# Side-chain replacements in a minibinder against a CDGSH iron-sulfur domain protein

The site considered here, on a bacterial CDGSH iron-sulfur domain-containing protein, is largely polar. Its strands, loops and short helix mix basic, acidic and hydroxyl-bearing side chains with a few hydrophobic ones, so a binder must compensate for the water it displaces. All structures below are computer models, and every outcome is predicted from them rather than measured.

Target sequence: MPTTRITVQNNGSLRVEGDFEIADAEGRVFGLAGRTRVTLCRCGQSKDKPFCDSAHKTCGFDSVVIARDLPPPAPKPAPPVASPPVAPPTA

Starting 63-residue minibinder: SPDDERLLRELERIVRRYLDRGKSKMEIYKRMIERLREAGPPDADIIMDPADRFLDREIARRQ

In silico complex, binder last:
């Protein structure tokens, strides 16, 4: 069982439950005041992003999601091969 | 949680008051959203979903 579950609510938010952090783009962590559950905006209309404020109720947000398997991730490009270091001359 | 139950009861009072005044469903949503913004819960759907069901029951009862 995962320590964190994200549930996509029909016509609404992402519900995040369990043990998690929310961080901004610079890696700073939001204070959650001990919460183990938050909801995140999916409709784009919250005035308190990233958190849901129920604005989806007034904007006509229409999104029903059914879980499916994702395709496998694309292969990663090989990293460049580093040149081996040159040994120092022996004196 | 007790804070969530208190907020839900407050939203139910808003629903009854606004319906008594003849306000539209959209106007009631806007007032409930404003109240949730004042309270600041980052899980507003947990409170708003049952409030929305209460609103629908009250509309039906008054038909």
């Amino acid at each position: 069982m995962p320590t964190t579950r994200i549930t996509v609510q029909n016509n609404g938010s992402l519900r995040v439950e369990g043990d998690f952090e929310i961080a901004d783009a610079e890696g700073r962590v939001f204070g959650l005041a001990g919460r183990t559950r938050v909801t995140l905006c999916r409709c784009g209309q919250s005035k308190d992003k990233p958190f849901c404020d129920s604005a989806h109720k007034t904007c006509g947000f229409d999104s029903v999601v059914i879980a499916r398997d994702l395709p496998p991730p694309a292969p990663k490009p090989a990293p460049p091969v580093a040149s081996p270091p040159v040994a120092p001359p022996t004196a | 949680s007790p804070d969530d139950e208190r907020l839900l009861r407050e939203l139910e009072r808003i629903v009854r008051r606004y319906l008594d005044r003849g306000k539209s469903k959209m106007e009631i949503y806007k007032r409930m959203i404003e109240r949730l913004r004042e309270a600041g819960p980052p899980d507003a759907d947990i409170i708003m979903d049952p409030a929305d069901r209460f609103l629908d029951r009250e509309i039906a009862r008054r038909q």

Each round modifies the template, the best design so far, and is compared with it. Residues belong to the binder unless assigned to the target.

## The central loop and its flanking helices

Round 1 combines R37E and D45F. R37 forms a salt bridge with target D53, while D45 hydrogen-bonds to target S13 and touches target T39 and C52. Predicted affinity following these replacements turns out lower. No reliable pose emerges, but charge repulsion and the loss of a polar contact are plausible causes.

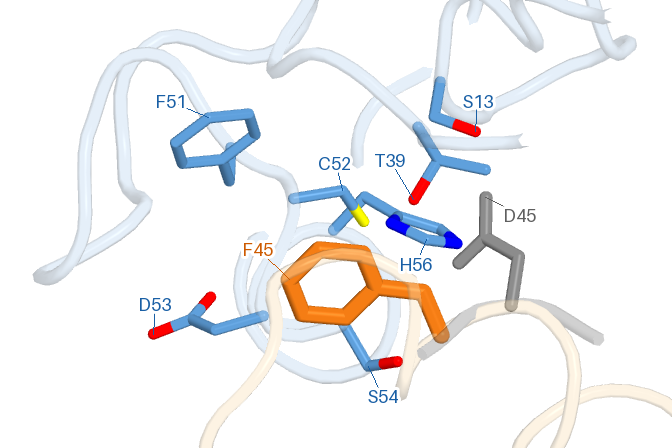
D45F, overlaid on the template's pose near target S13, T39 and C52, with the old side chain gray, the new one orange and target residues blue. The close-ups each come from a single predicted structure, whose polar contacts are dashed; only those that persist from model to model count as bonds in the text.

Round 2 introduces L36S, G40E and A44N. Of the original residues, only A44 reaches the target, grazing its C52 and D53. The replacements leave the design a weaker predicted binder. Its placement is uncertain, so contacts offer no explanation.

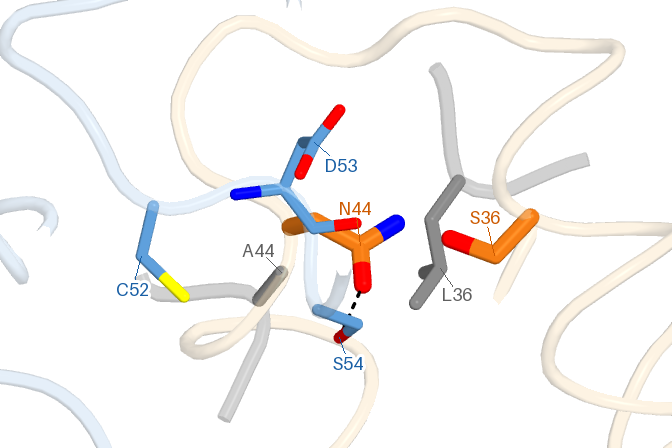
A44N and L36S, with target C52, D53 and S54.

Round 3 pairs D43T, at a residue resting on target V38, with A44L next door. Owing to these replacements, the complex is predicted to weaken. The pose is unresolved; leucine may be too bulky, or the aspartate may be missed.

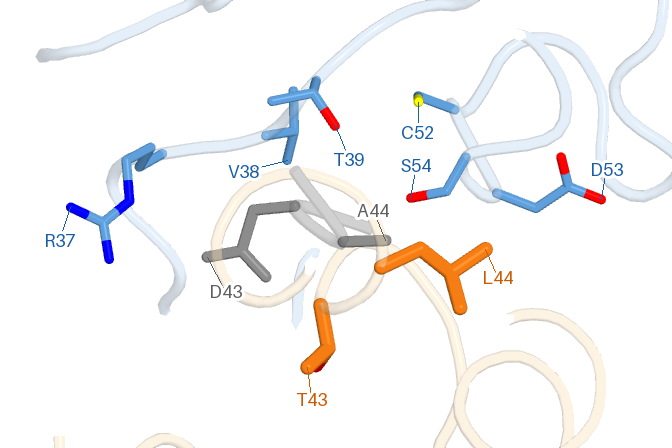
D43T and A44L, overlaid on the template's pose near target V38, C52 and D53.

Round 4 makes M26L and G40R. M26 lies against target T58, and G40 has no persistent partner. Computed affinity turns out much higher, and this variant becomes the template. L26 keeps the contact with target T58, R40 forms a salt bridge with target D48, and D45 gains hydrogen bonds to target T39 and H56. The new charge pair may help seat the loop, although neither replacement is tested alone.

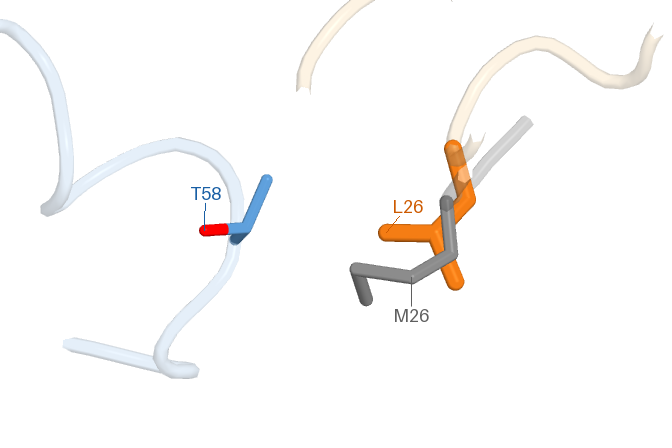
M26L beside target T58.

Round 5 tests R37H and I46Y. R37 pairs with target D53, and I46 lies across target R15, R37 and T39. The changes leave a far weaker binder in the prediction. No dependable pose is found; a shorter, mostly neutral histidine would probably lose the salt bridge, and tyrosine may crowd the strands.

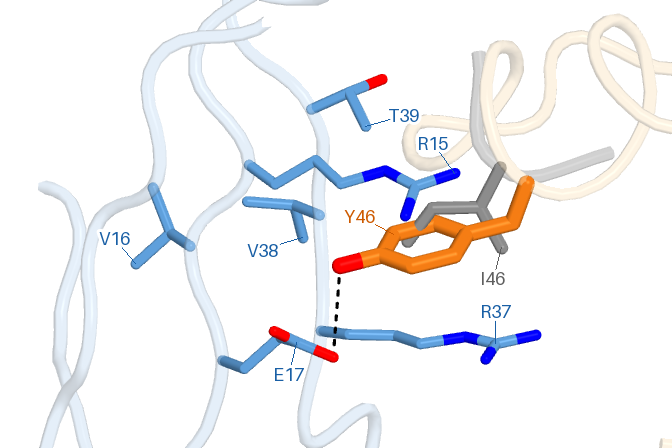
I46Y near target R15, R37 and T39.

Round 6 combines R40G, at the partner of target D48, with I46L on the target's strands. Owing to this pair, the modelled complex weakens greatly. G40 makes no lasting contact, L46 no longer reaches target R15, and P42 loses its backbone hydrogen bond with target T39. This fits an anchoring role for R40, though leucine's different shape may contribute.

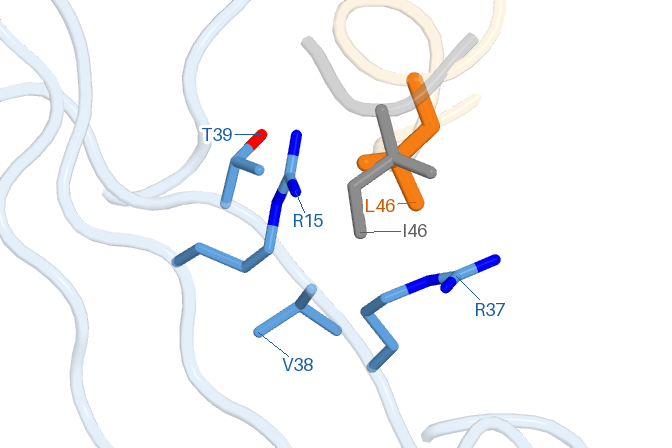
I46L near target R15, R37 and T39.

Round 7 introduces R13E, away from the interface, and K30R, where lysine skims target T58. Predicted affinity turns out about the same, and the template is kept. Arginine makes similarly slight contact and E13 makes none, consistent with peripheral roles.

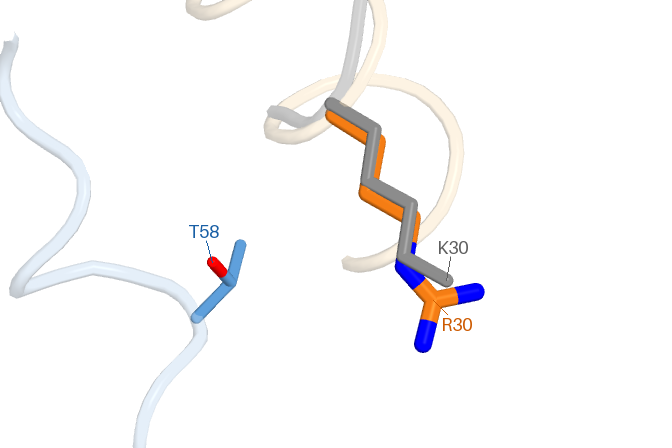
K30R beside target T58.

## Contacts along the target's strand

Round 8 makes D4Y and D43I. D4 has no steady partner in this template, while D43 brushes target R35, R37, V38 and T39. The replacements leave the design a much weaker predicted binder. It cannot be placed reliably; isoleucine may suit these basic surroundings less well than aspartate.

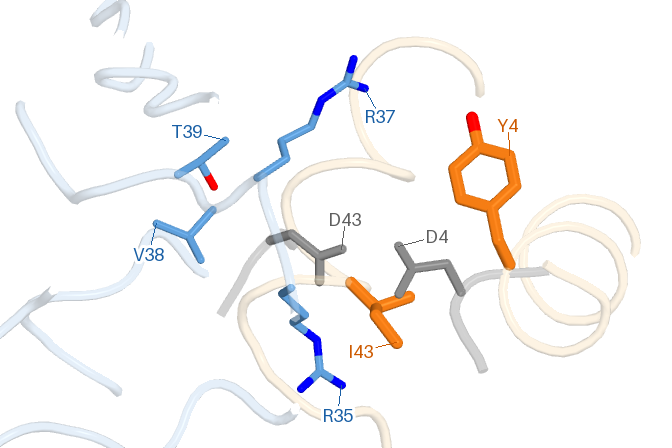
D43I and D4Y, with target R35, R37, V38 and T39.

Round 9 tests P41F and P42L. P41 lightly touches target D48, F51 and C52, while P42 rests on target R35, V38 and F51 and hydrogen-bonds to target T39, backbone to backbone. With these replacements, the complex is expected to weaken sharply. The pose is uncertain, but the rigid prolines may normally hold the loop in shape for pairing with the strand.

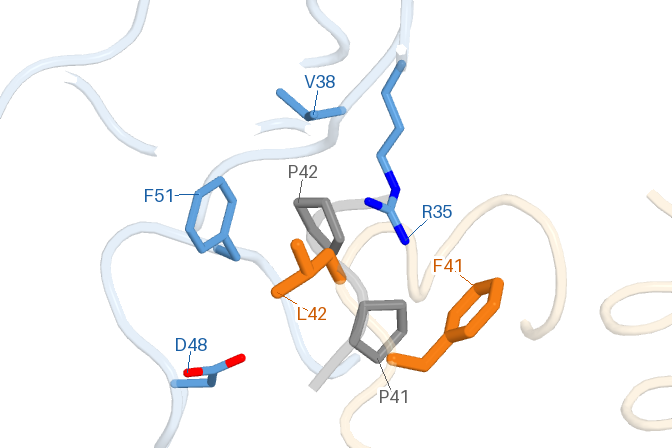
P42L and P41F, with target R35, V38, D48 and F51.

Round 10 combines L36V, A44R and M48A. L36 grazes target D53 and S54, A44 touches target D53 and bonds through its backbone to target T39, and M48 covers target S54 and K57. Computed affinity turns out much lower, with no trustworthy pose. Crowding by arginine and lost methionine packing are both possible reasons.

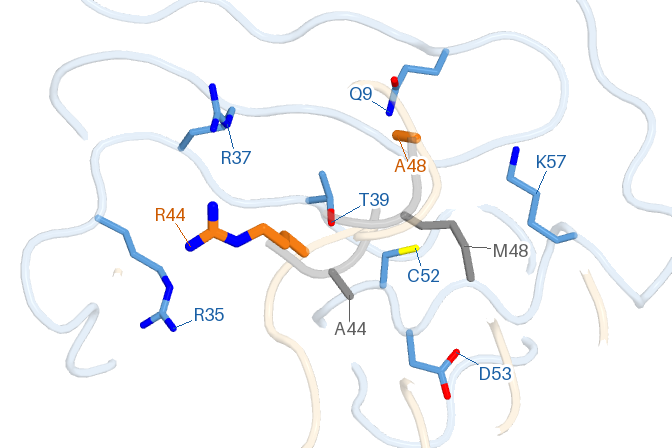
A44R and M48A, with target T39, C52, D53 and K57.

Round 11 introduces L26R, at the contact with target T58, and D43Q, beside the target's strand. These leave a far weaker binder in the calculation, with no settled placement. Either a charge at a packing position or the loss of the loop's acid could be responsible.

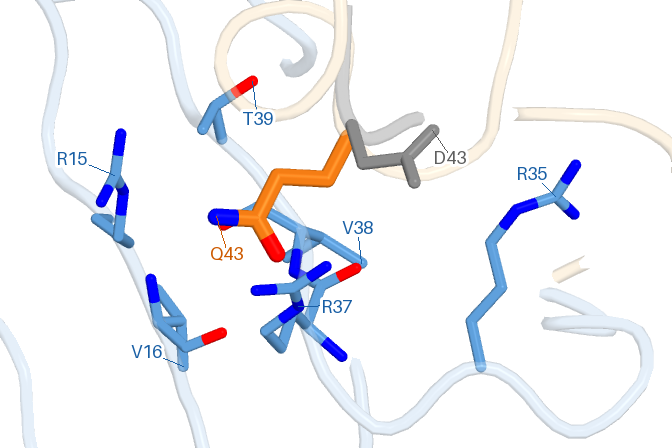
D43Q, overlaid on the template's pose near target R35, R37, V38 and T39.

## The rim and the supporting helices

Round 12 pairs K30R, at the slight contact with target T58, with P50G, at a helix 3 residue lacking stable target contact. Owing to the pair, the modelled complex strengthens, and both replacements enter the template. R30 still only skims target T58, G50 has no partner, and A44 loses its packing against target D53, so contacts do not explain the gain. Given round 7, relief of proline-induced helix strain is a reasonable but unproven interpretation.

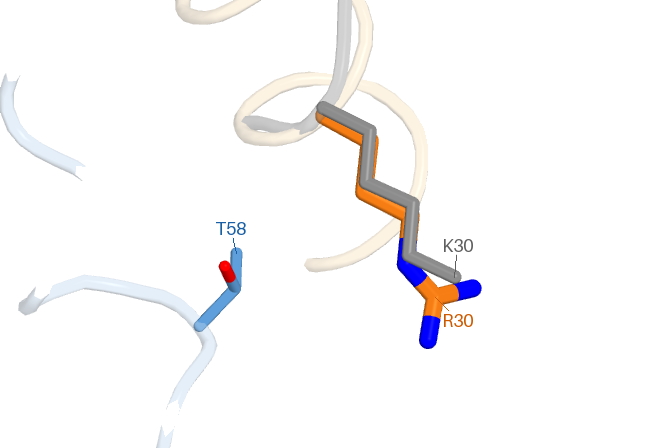
K30R with target T58.

Round 13 makes D3E, R13E and M32L, all at positions without persistent target contact. Predicted affinity turns out essentially unchanged, and none is carried forward. The new side chains likewise stay clear of the target.

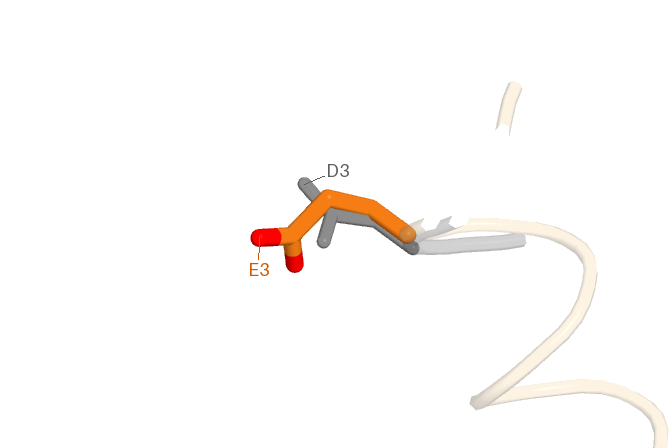
D3E, with no target residue close enough to draw.

Round 14 tests R13E, R21K and I59E, also outside the contact surface. They leave the design a stronger predicted binder, and it becomes the template. None of the new residues engages the target. A more negative overall charge might complement the site's basic residues, although R13E brings no evident gain in rounds 7 and 13.

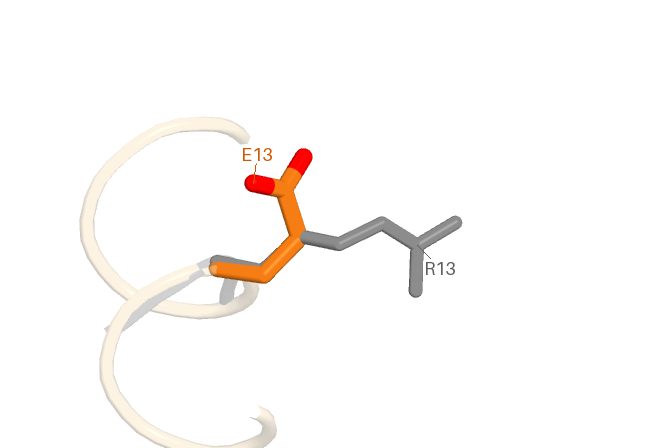
R13E, with no target residue close enough to draw.

## Acidic contacts and the face of the target's helix

Round 15 combines D4N and D45E. In this template, D4 forms a salt bridge with target R35, and D45 hydrogen-bonds to target S13, S54 and H56. Owing to the replacements, the complex is predicted to weaken greatly. N4 loses its partner, and E45 bonds to target S13 and T39 but no longer to target S54 or H56. P42 also loses its backbone bond to target T39. The longer glutamate may displace the loop, though the lost salt bridge could matter too.

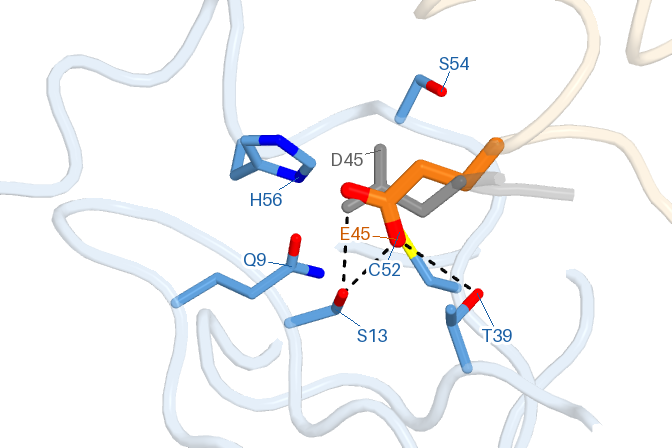
D45E among target S13, T39, S54 and H56.

Round 16 introduces D4Q and D43L, at aspartates that both now pair with target R35. Expected affinity turns out much lower. No reliable pose is obtained, but neutral side chains cannot preserve those salt bridges, which may account for the decline.

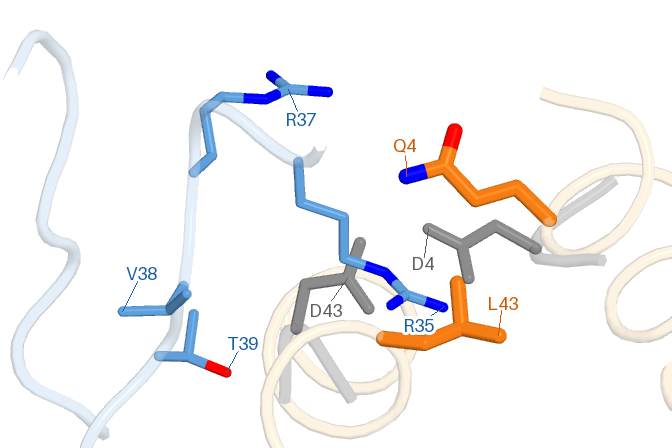
D43L and D4Q, overlaid on the template's pose near target R35, R37, V38 and T39.

Round 17 makes I33V and A44S. I33 sits against target S54 and T58, and the A44 backbone bonds to target T39. The changes leave a much weaker binder in the model. V33 no longer reaches target T58. S44 touches target D53 and hydrogen-bonds to target S54, which loses its bond with D45. Reduced packing and competition for that hydroxyl may both contribute.

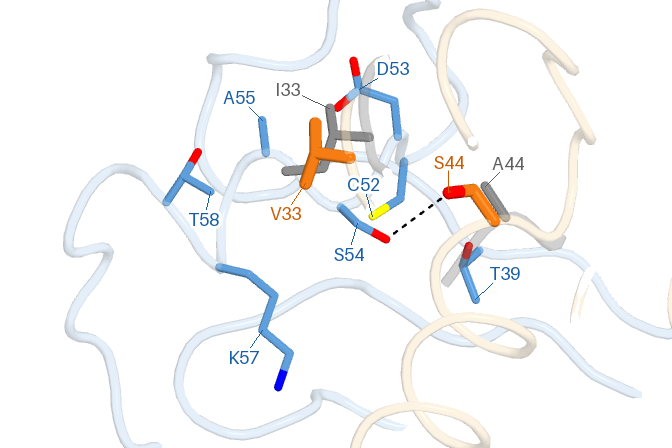
I33V and A44S, with target T39, D53, S54 and T58.

## The interface as a whole

The best design is the template from round 14. It carries R13E, R21K, M26L, K30R, G40R, P50G and I59E, and is predicted to bind far better than the start, through a confidently modelled interface.

Final sequence: SPDDERLLRELEEIVRRYLDKGKSKLEIYRRMIERLREARPPDADIIMDGADRFLDREEARRQ

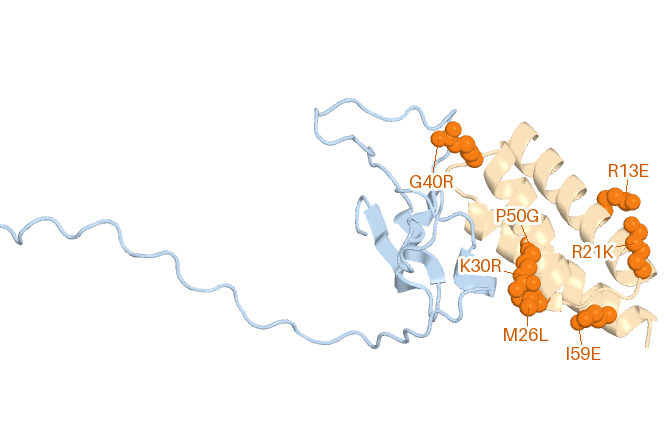
The final complex, with the target pale blue, the binder pale orange and side chains that differ from the start shown as orange spheres.

The predictions favor a binder that lays its loop and the start of helix 3 against the target's strand. This calls for prolines at 41 and 42, a small alanine at 44, backbone hydrogen bonds to target T39, and aspartate at 45 to meet target S13, S54 and H56. Around this center they favor complementary charges: D4 and D43 for target R35, R37 for target D53, R40 for target D48, D49 for target R15, and D52 for target K57. Hydrophobic or aromatic side chains at 26, 29, 33 and 48 cover the target's S54, K57 and T58, while isoleucine at 46 rests on its R37 and T39.

Because replacements are always tested in combination, individual preferences remain inferences. With that caution, the predictions argue against removing the paired charges, replacing the loop prolines, enlarging residues 44 or 45, or shortening the packing side chains at 33 and 48.